The target is a transcription elongation factor from Candidatus Marsarchaeota, possibly a single domain of it.

Target sequence: MGWIIGMGGRRRKRKIVLKTKRTPPKVFRCPICEGFPLRLDVEKDGAVTAKCAYCGLTKSFSVAAGSEPIDAYYALLSMLGGENLG

Starting nanobody, numbered sequentially along the chain: QVQLQESGGGLVQAGGSLRLSCAVSGSISNPPLMGWYRQAPGKQREFVASIFRIGFPIYRDSVKGRFTISRDNAKNTVYLQMNSLKPEDTAVYYCNAAVYSGSSVDEREDYWGQGTQVTVSS

All structures and binding effects here are computed, not measured.

The first variant is Tyr100His, in CDR3 of the nanobody, where the tyrosine rests against the target's Ile32. It is predicted to destabilize the complex severely, and the model cannot place it on the target with confidence. A smaller, more polar ring may suit isoleucine less well, but that contact alone hardly explains so large an effect. The starting design stays as the template, the best design so far, on which each variant is built.

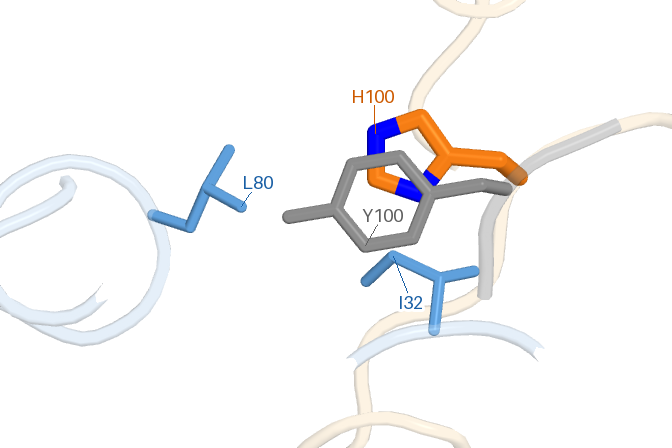
Tyr100His laid onto the earlier pose near the target's Ile32 and Leu80, with the old side chain in gray, the new one in orange and target residues in blue. Only one of the repeated predictions is pictured each time, with dashes for its possible hydrogen bonds; the text goes by what most predictions agree on, which may be fewer bonds.

Phe52Leu changes a CDR2 residue that lies against the target's Pro31, Leu77, Leu80 and Gly81. This variant is far less likely to bind, by the model, and has no reliable binding geometry. Leucine is still hydrophobic, so this nonpolar patch probably needs the reach or flat face of the ring too.

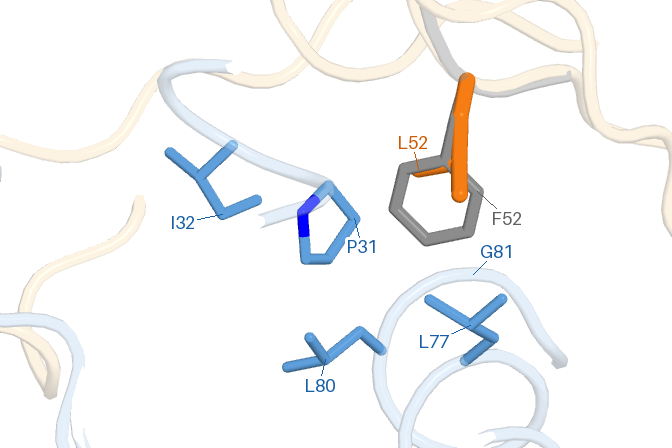
Phe52Leu laid onto the earlier pose, with the target's Pro31, Ile32, Leu77, Leu80 and Gly81.

Phe52Trp puts a larger ring against the same patch. Predicted binding is again much weaker, and the placement is uncertain. The indole may be too bulky for a space that phenylalanine already fills.

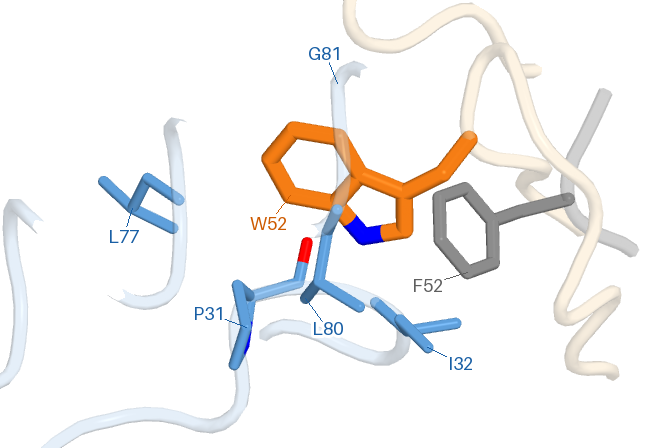
Phe52Trp among the target's Pro31, Ile32, Leu77, Leu80 and Gly81.

In CDR1, Pro32Ala replaces a proline that touches the target's Ile32. The substitution is predicted to destabilize the complex, and no dependable structure emerges. Proline offers nonpolar surface and restrains the loop backbone, and alanine may fall short on either count.

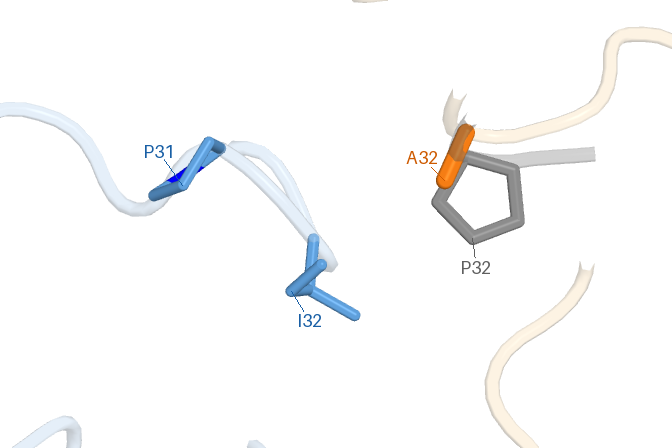
Pro32Ala beside the target's Pro31 and Ile32.

Arg53Tyr alters a CDR2 arginine that lies along the target's Glu34, forms a salt bridge with it and hydrogen-bonds to the backbone of the target's Ile32. The variant is predicted to bind more weakly. Tyrosine still leans on Glu34 but makes neither polar interaction, which suggests that charge and hydrogen bonding matter more here than contact alone.

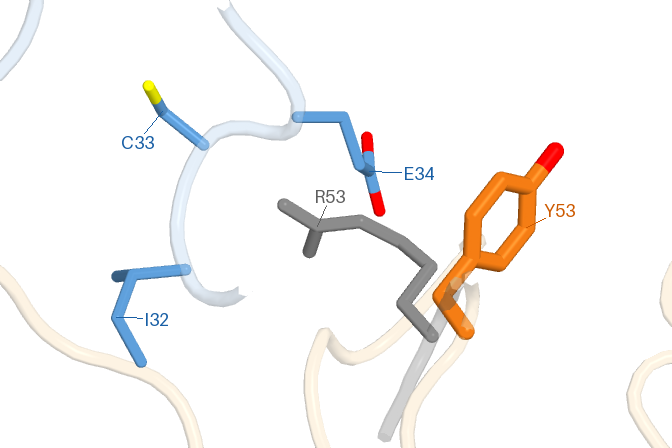
Arg53Tyr with the target's Ile32, Cys33 and Glu34.

Leu33Ser shortens the CDR1 side chain that covers the target's Gly81. By the model, binding becomes far less likely, with no trustworthy arrangement of the two chains. Glycine leaves the helix surface open for a close nonpolar partner, a role that serine is probably too small and polar to fill.

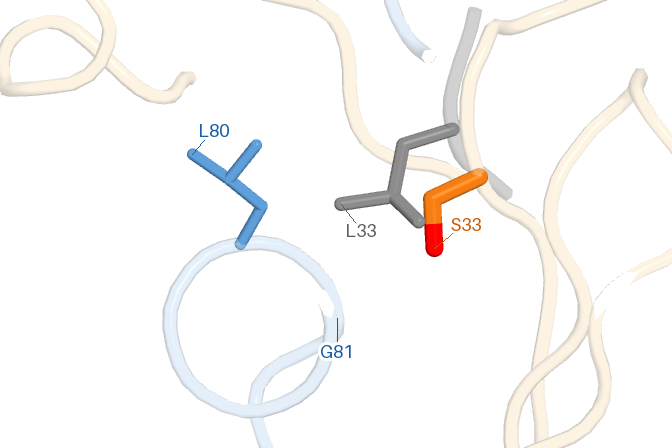
Leu33Ser near the target's Leu80 and Gly81.

Ile54Trp enlarges a CDR2 residue that contacts the target's Arg29, Pro31 and Glu34. It is predicted to stabilize the complex and becomes the template. Tryptophan keeps Arg29 and Glu34 and trades Pro31 for the target's Leu77, so its broad ring seems useful for spanning from the loop to the helix.

The surroundings adjust too. The nanobody's Ser50 settles against target Gly81, its Ile58 reaches target Leu77, and its Asp106 forms a salt bridge with target Lys59. Meanwhile, its Phe52 and Ile58 leave target Gly81, and its Pro32 leaves target Ile32.

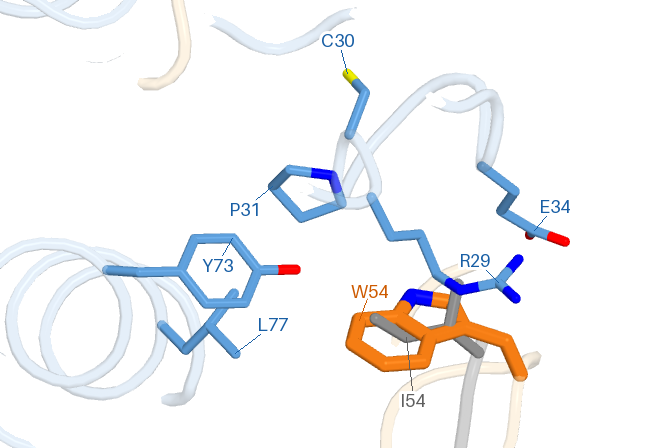
Ile54Trp with the target's Arg29, Cys30, Pro31, Glu34, Tyr73 and Leu77.

Further along CDR2, Phe56Val replaces a ring that sits on Tyr74 and Leu77 of the target's helix. Weaker binding is predicted. Valine only grazes those residues, and the nanobody's Trp54 also loses Leu77. A short side chain apparently cannot hold this hydrophobic cluster together.

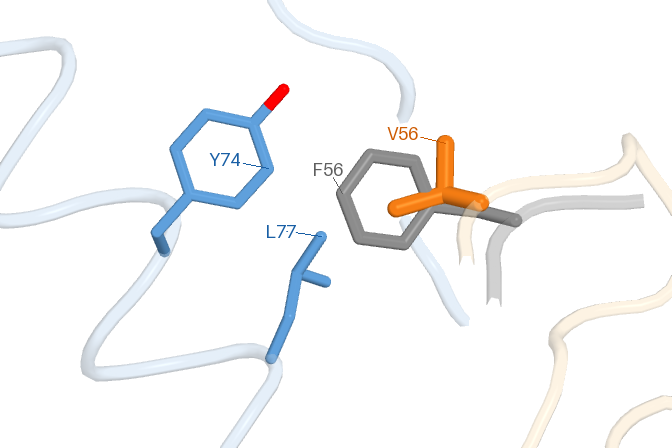
Phe56Val facing the target's Tyr74 and Leu77.

Leu33Gln puts a long polar side chain in place of the CDR1 leucine over the target's Gly81. The result is less likely to bind, by the model. Glutamine hydrogen-bonds to the backbone of target Leu80, and the nanobody's Tyr37 picks up target Leu85, but its Ser50 loses a hydrogen bond to the Gly81 backbone. Together with the serine result, this points to a preference for nonpolar cover at position 33.

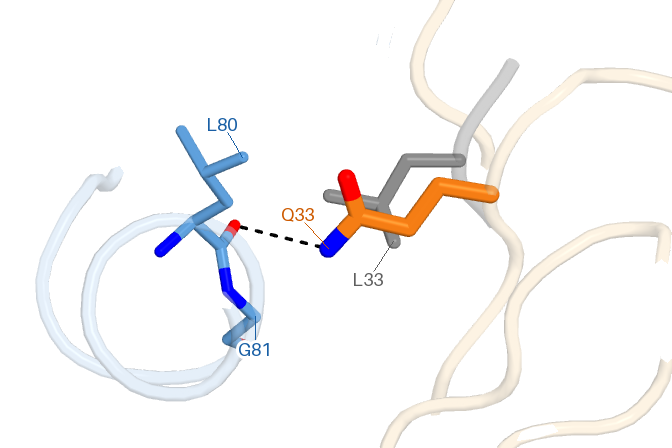
Leu33Gln near the target's Leu80 and Gly81.

Phe56Ile tries a larger aliphatic group than valine where the phenylalanine meets the target's Tyr74 and Leu77. This is predicted to destabilize the complex. Isoleucine reaches both residues, but the nanobody shifts. Its Ser103 gains contact and a backbone hydrogen bond at target Cys55, while its Ser50, Phe52 and Trp54 lose target Gly81, Leu80 and Leu77, respectively. The flat ring may seat CDR2 on the helix in a way that neither branched side chain can.

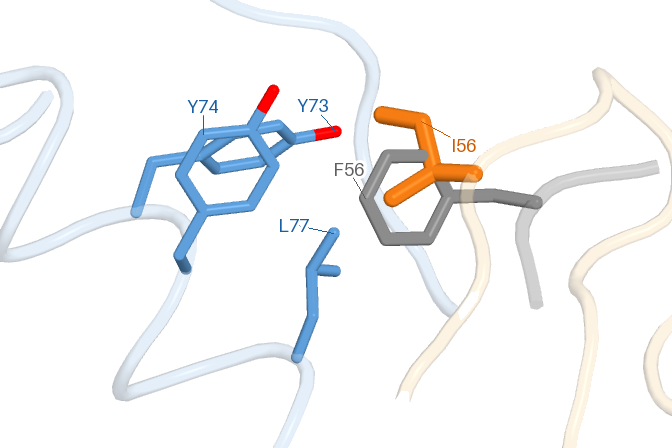
Phe56Ile with the target's Tyr73, Tyr74 and Leu77.

Phe52His returns to the CDR2 ring, which in this template contacts the target's Pro31, Leu77 and Leu80. The variant is predicted to bind far more weakly, and its position on the target is unresolved. Histidine is aromatic, but likely too small and polar for these neighbors.

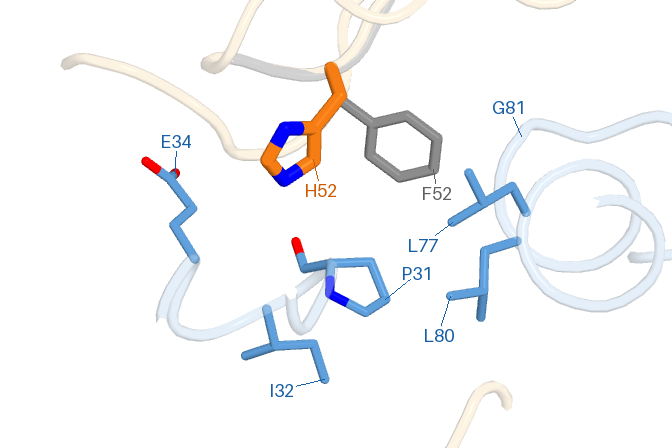
Phe52His laid onto the earlier pose, with the target's Pro31, Ile32, Glu34, Leu77, Leu80 and Gly81.

Phe52Ser removes the ring from that same patch altogether. A large destabilization is predicted, again without a credible docking geometry. Serine would presumably leave a gap among nonpolar groups. Taken together, the substitutions at position 52 suggest a site that selects for both shape and hydrophobicity.

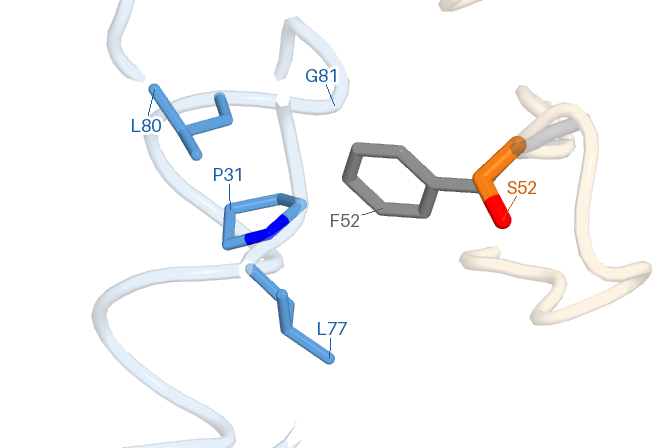
Phe52Ser laid onto the earlier pose, with the target's Pro31, Leu77, Leu80 and Gly81.

In CDR3, Arg108Leu replaces an arginine that hydrogen-bonds to the backbone of the target's Leu80 and brushes its Leu85. The model makes this variant less likely to bind. Leucine finds no lasting contact, and the nanobody moves: its Val105 leaves target Lys59 and Leu80, and its Trp54 exchanges target Arg29 for a hydrogen bond to the target's Pro31 backbone. Arginine's long reach to the end of the helix probably helps anchor CDR3.

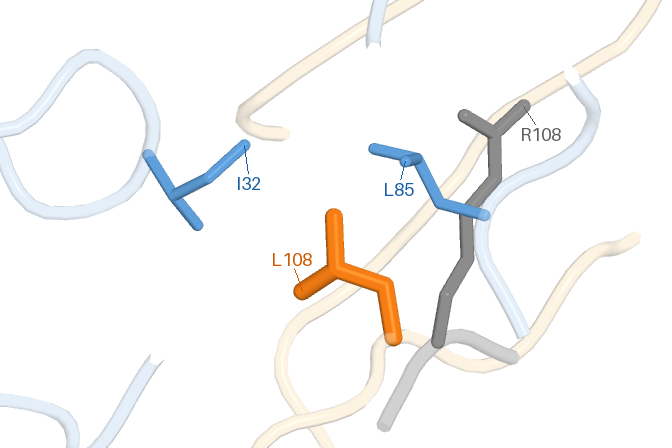
Arg108Leu, with the old binder laid onto the new pose, near the target's Ile32 and Leu85.

Tyr100Asn revisits the CDR3 tyrosine, which here touches the target's Ile32 and Leu80 and hydrogen-bonds to the Leu80 backbone. Predicted binding is essentially unchanged, and the template keeps its tyrosine. Asparagine only skims Ile32, while the nanobody's Trp54 gains a hydrogen bond to the target's Pro31 backbone, which may compensate. The ring is thus dispensable in this model. Histidine was tried before Trp54 was present, and the contacts do not explain why it fared so differently.

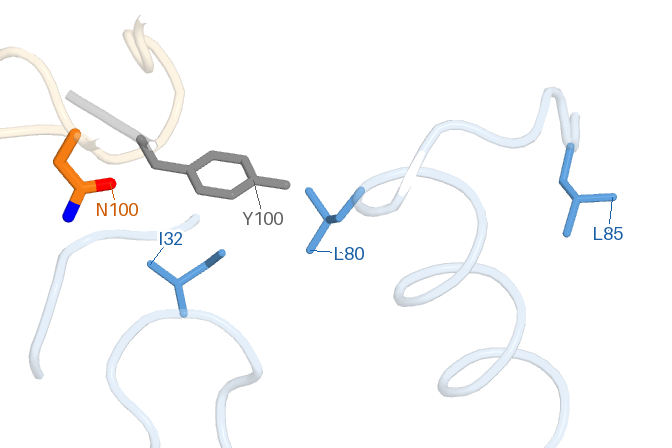
Tyr100Asn with the target's Ile32, Leu80 and Leu85.

Asp110Asn neutralizes a CDR3 residue that has no persistent target contact in the template. The variant is predicted to bind more tightly, and the substitution is carried forward. Asparagine meets Gly86 at the end of the target chain. The nanobody's Trp54 hydrogen-bonds to the target's Pro31 backbone, while its Arg53 lies less closely along target Glu34. A neutral amide may sit more comfortably than a carboxylate beside the target's acidic tail.

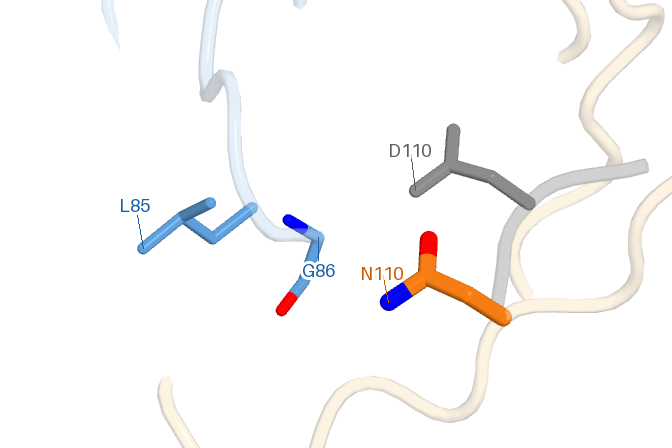
Asp110Asn beside the target's Leu85 and Gly86.

Ser101Asn also changes a CDR3 residue without a regular partner on the target. It is predicted to stabilize the complex, so it joins the template. Asparagine stays clear of the target too. Elsewhere, the nanobody's Arg108 gains contact with target Leu85, and its Tyr37 loses contact with target Asn84. The effect may come through loop shape, but the contacts give no clear reason.

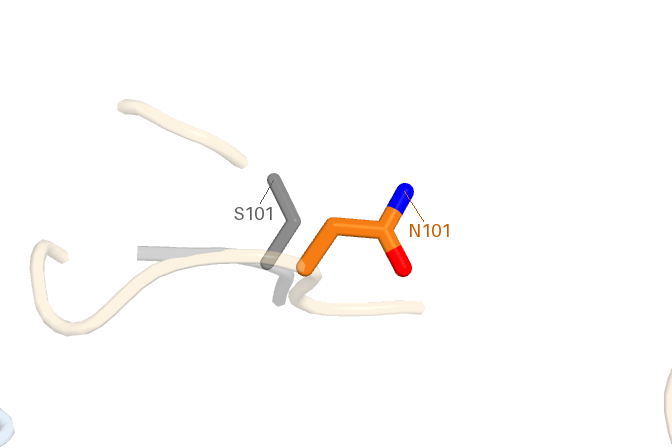
Ser101Asn, with no target residue close enough to be drawn.

Asp106Ser replaces the CDR3 aspartate that forms a salt bridge with the target's Lys59. By the model, this variant is more likely to bind, and it becomes the new template. Position 106 now engages Lys59 through a backbone hydrogen bond. The nanobody's Val105 reaches target Cys55, and its framework Arg45 hydrogen-bonds to the backbone of target Leu85, although its Arg108 loses that leucine. An exposed salt bridge is often worth little, and a small neutral residue may let the loop settle better along the target's strand.

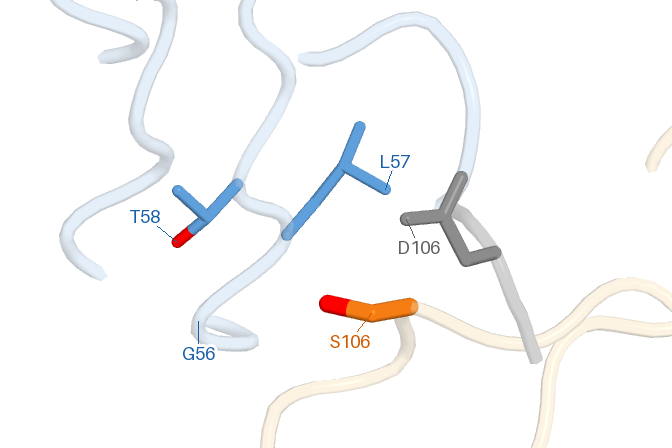
Asp106Ser, with the old binder laid onto the new pose, near the target's Gly56, Leu57 and Thr58.

Tyr100Trp enlarges the CDR3 ring, which in this template rests on the target's Ile32. The prediction is for weaker binding, so tyrosine stays. Tryptophan keeps the Ile32 contact, and the nanobody's Arg53 and Trp54 draw closer to target Glu34 and Arg29. However, its Pro32 loses target Ile32, its Ser50 loosens against target Gly81, and its Arg45 loses the hydrogen bond to target Leu85. The extra bulk seems to disturb contacts elsewhere.

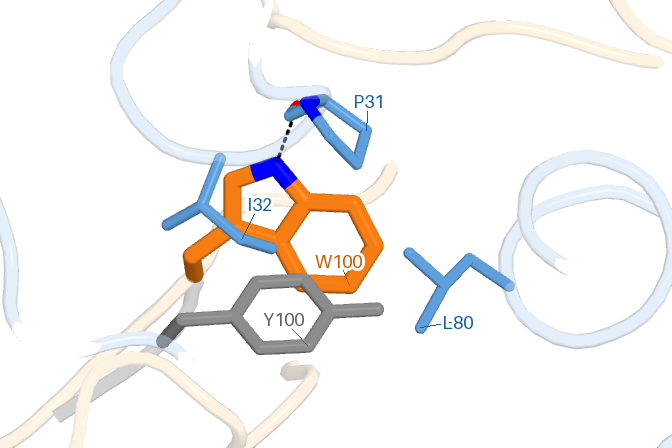
Tyr100Trp with the target's Pro31, Ile32 and Leu80.

The best design overall is Ile54Trp + Ser101Asn + Asp106Ser + Asp110Asn. It is predicted to bind far more tightly than the starting nanobody, with a confidently modelled interface.

Final sequence: QVQLQESGGGLVQAGGSLRLSCAVSGSISNPPLMGWYRQAPGKQREFVASIFRWGFPIYRDSVKGRFTISRDNAKNTVYLQMNSLKPEDTAVYYCNAAVYNGSSVSERENYWGQGTQVTVSS

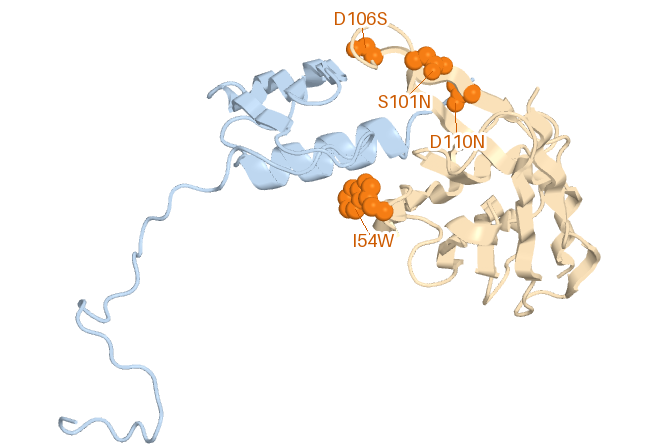
The whole final complex, with the target in pale blue, the nanobody in pale orange and the side chains that differ from the start as orange spheres.

For this target, the predictions favor an aromatic CDR2 laid across the helix from Tyr74 to Gly81 and the neighboring loop around Pro31. On the nanobody, that means phenylalanine at 52, where every replacement is very costly, tryptophan at 54 to join loop and helix, and phenylalanine at 56 against target Tyr74 and Leu77. In CDR1, they favor Leu33 over the target's Gly81 and Pro32 against its Ile32.

Around that core, the model prefers the nanobody's arginines at 53, for target Glu34 and the Ile32 backbone, and at 108, for the target's Leu80 backbone and, in the final design, Glu83. The rest of CDR3 does better with neutral polar residues: asparagine at 101 and 110, and serine at 106. Position 100 accepts tyrosine or asparagine, while histidine and tryptophan fare worse in the templates tried. The predictions argue against polar side chains at 33 and 52, branched aliphatic ones at 56, giving up either arginine, and keeping acidic residues at 106 and 110, even one that makes a salt bridge.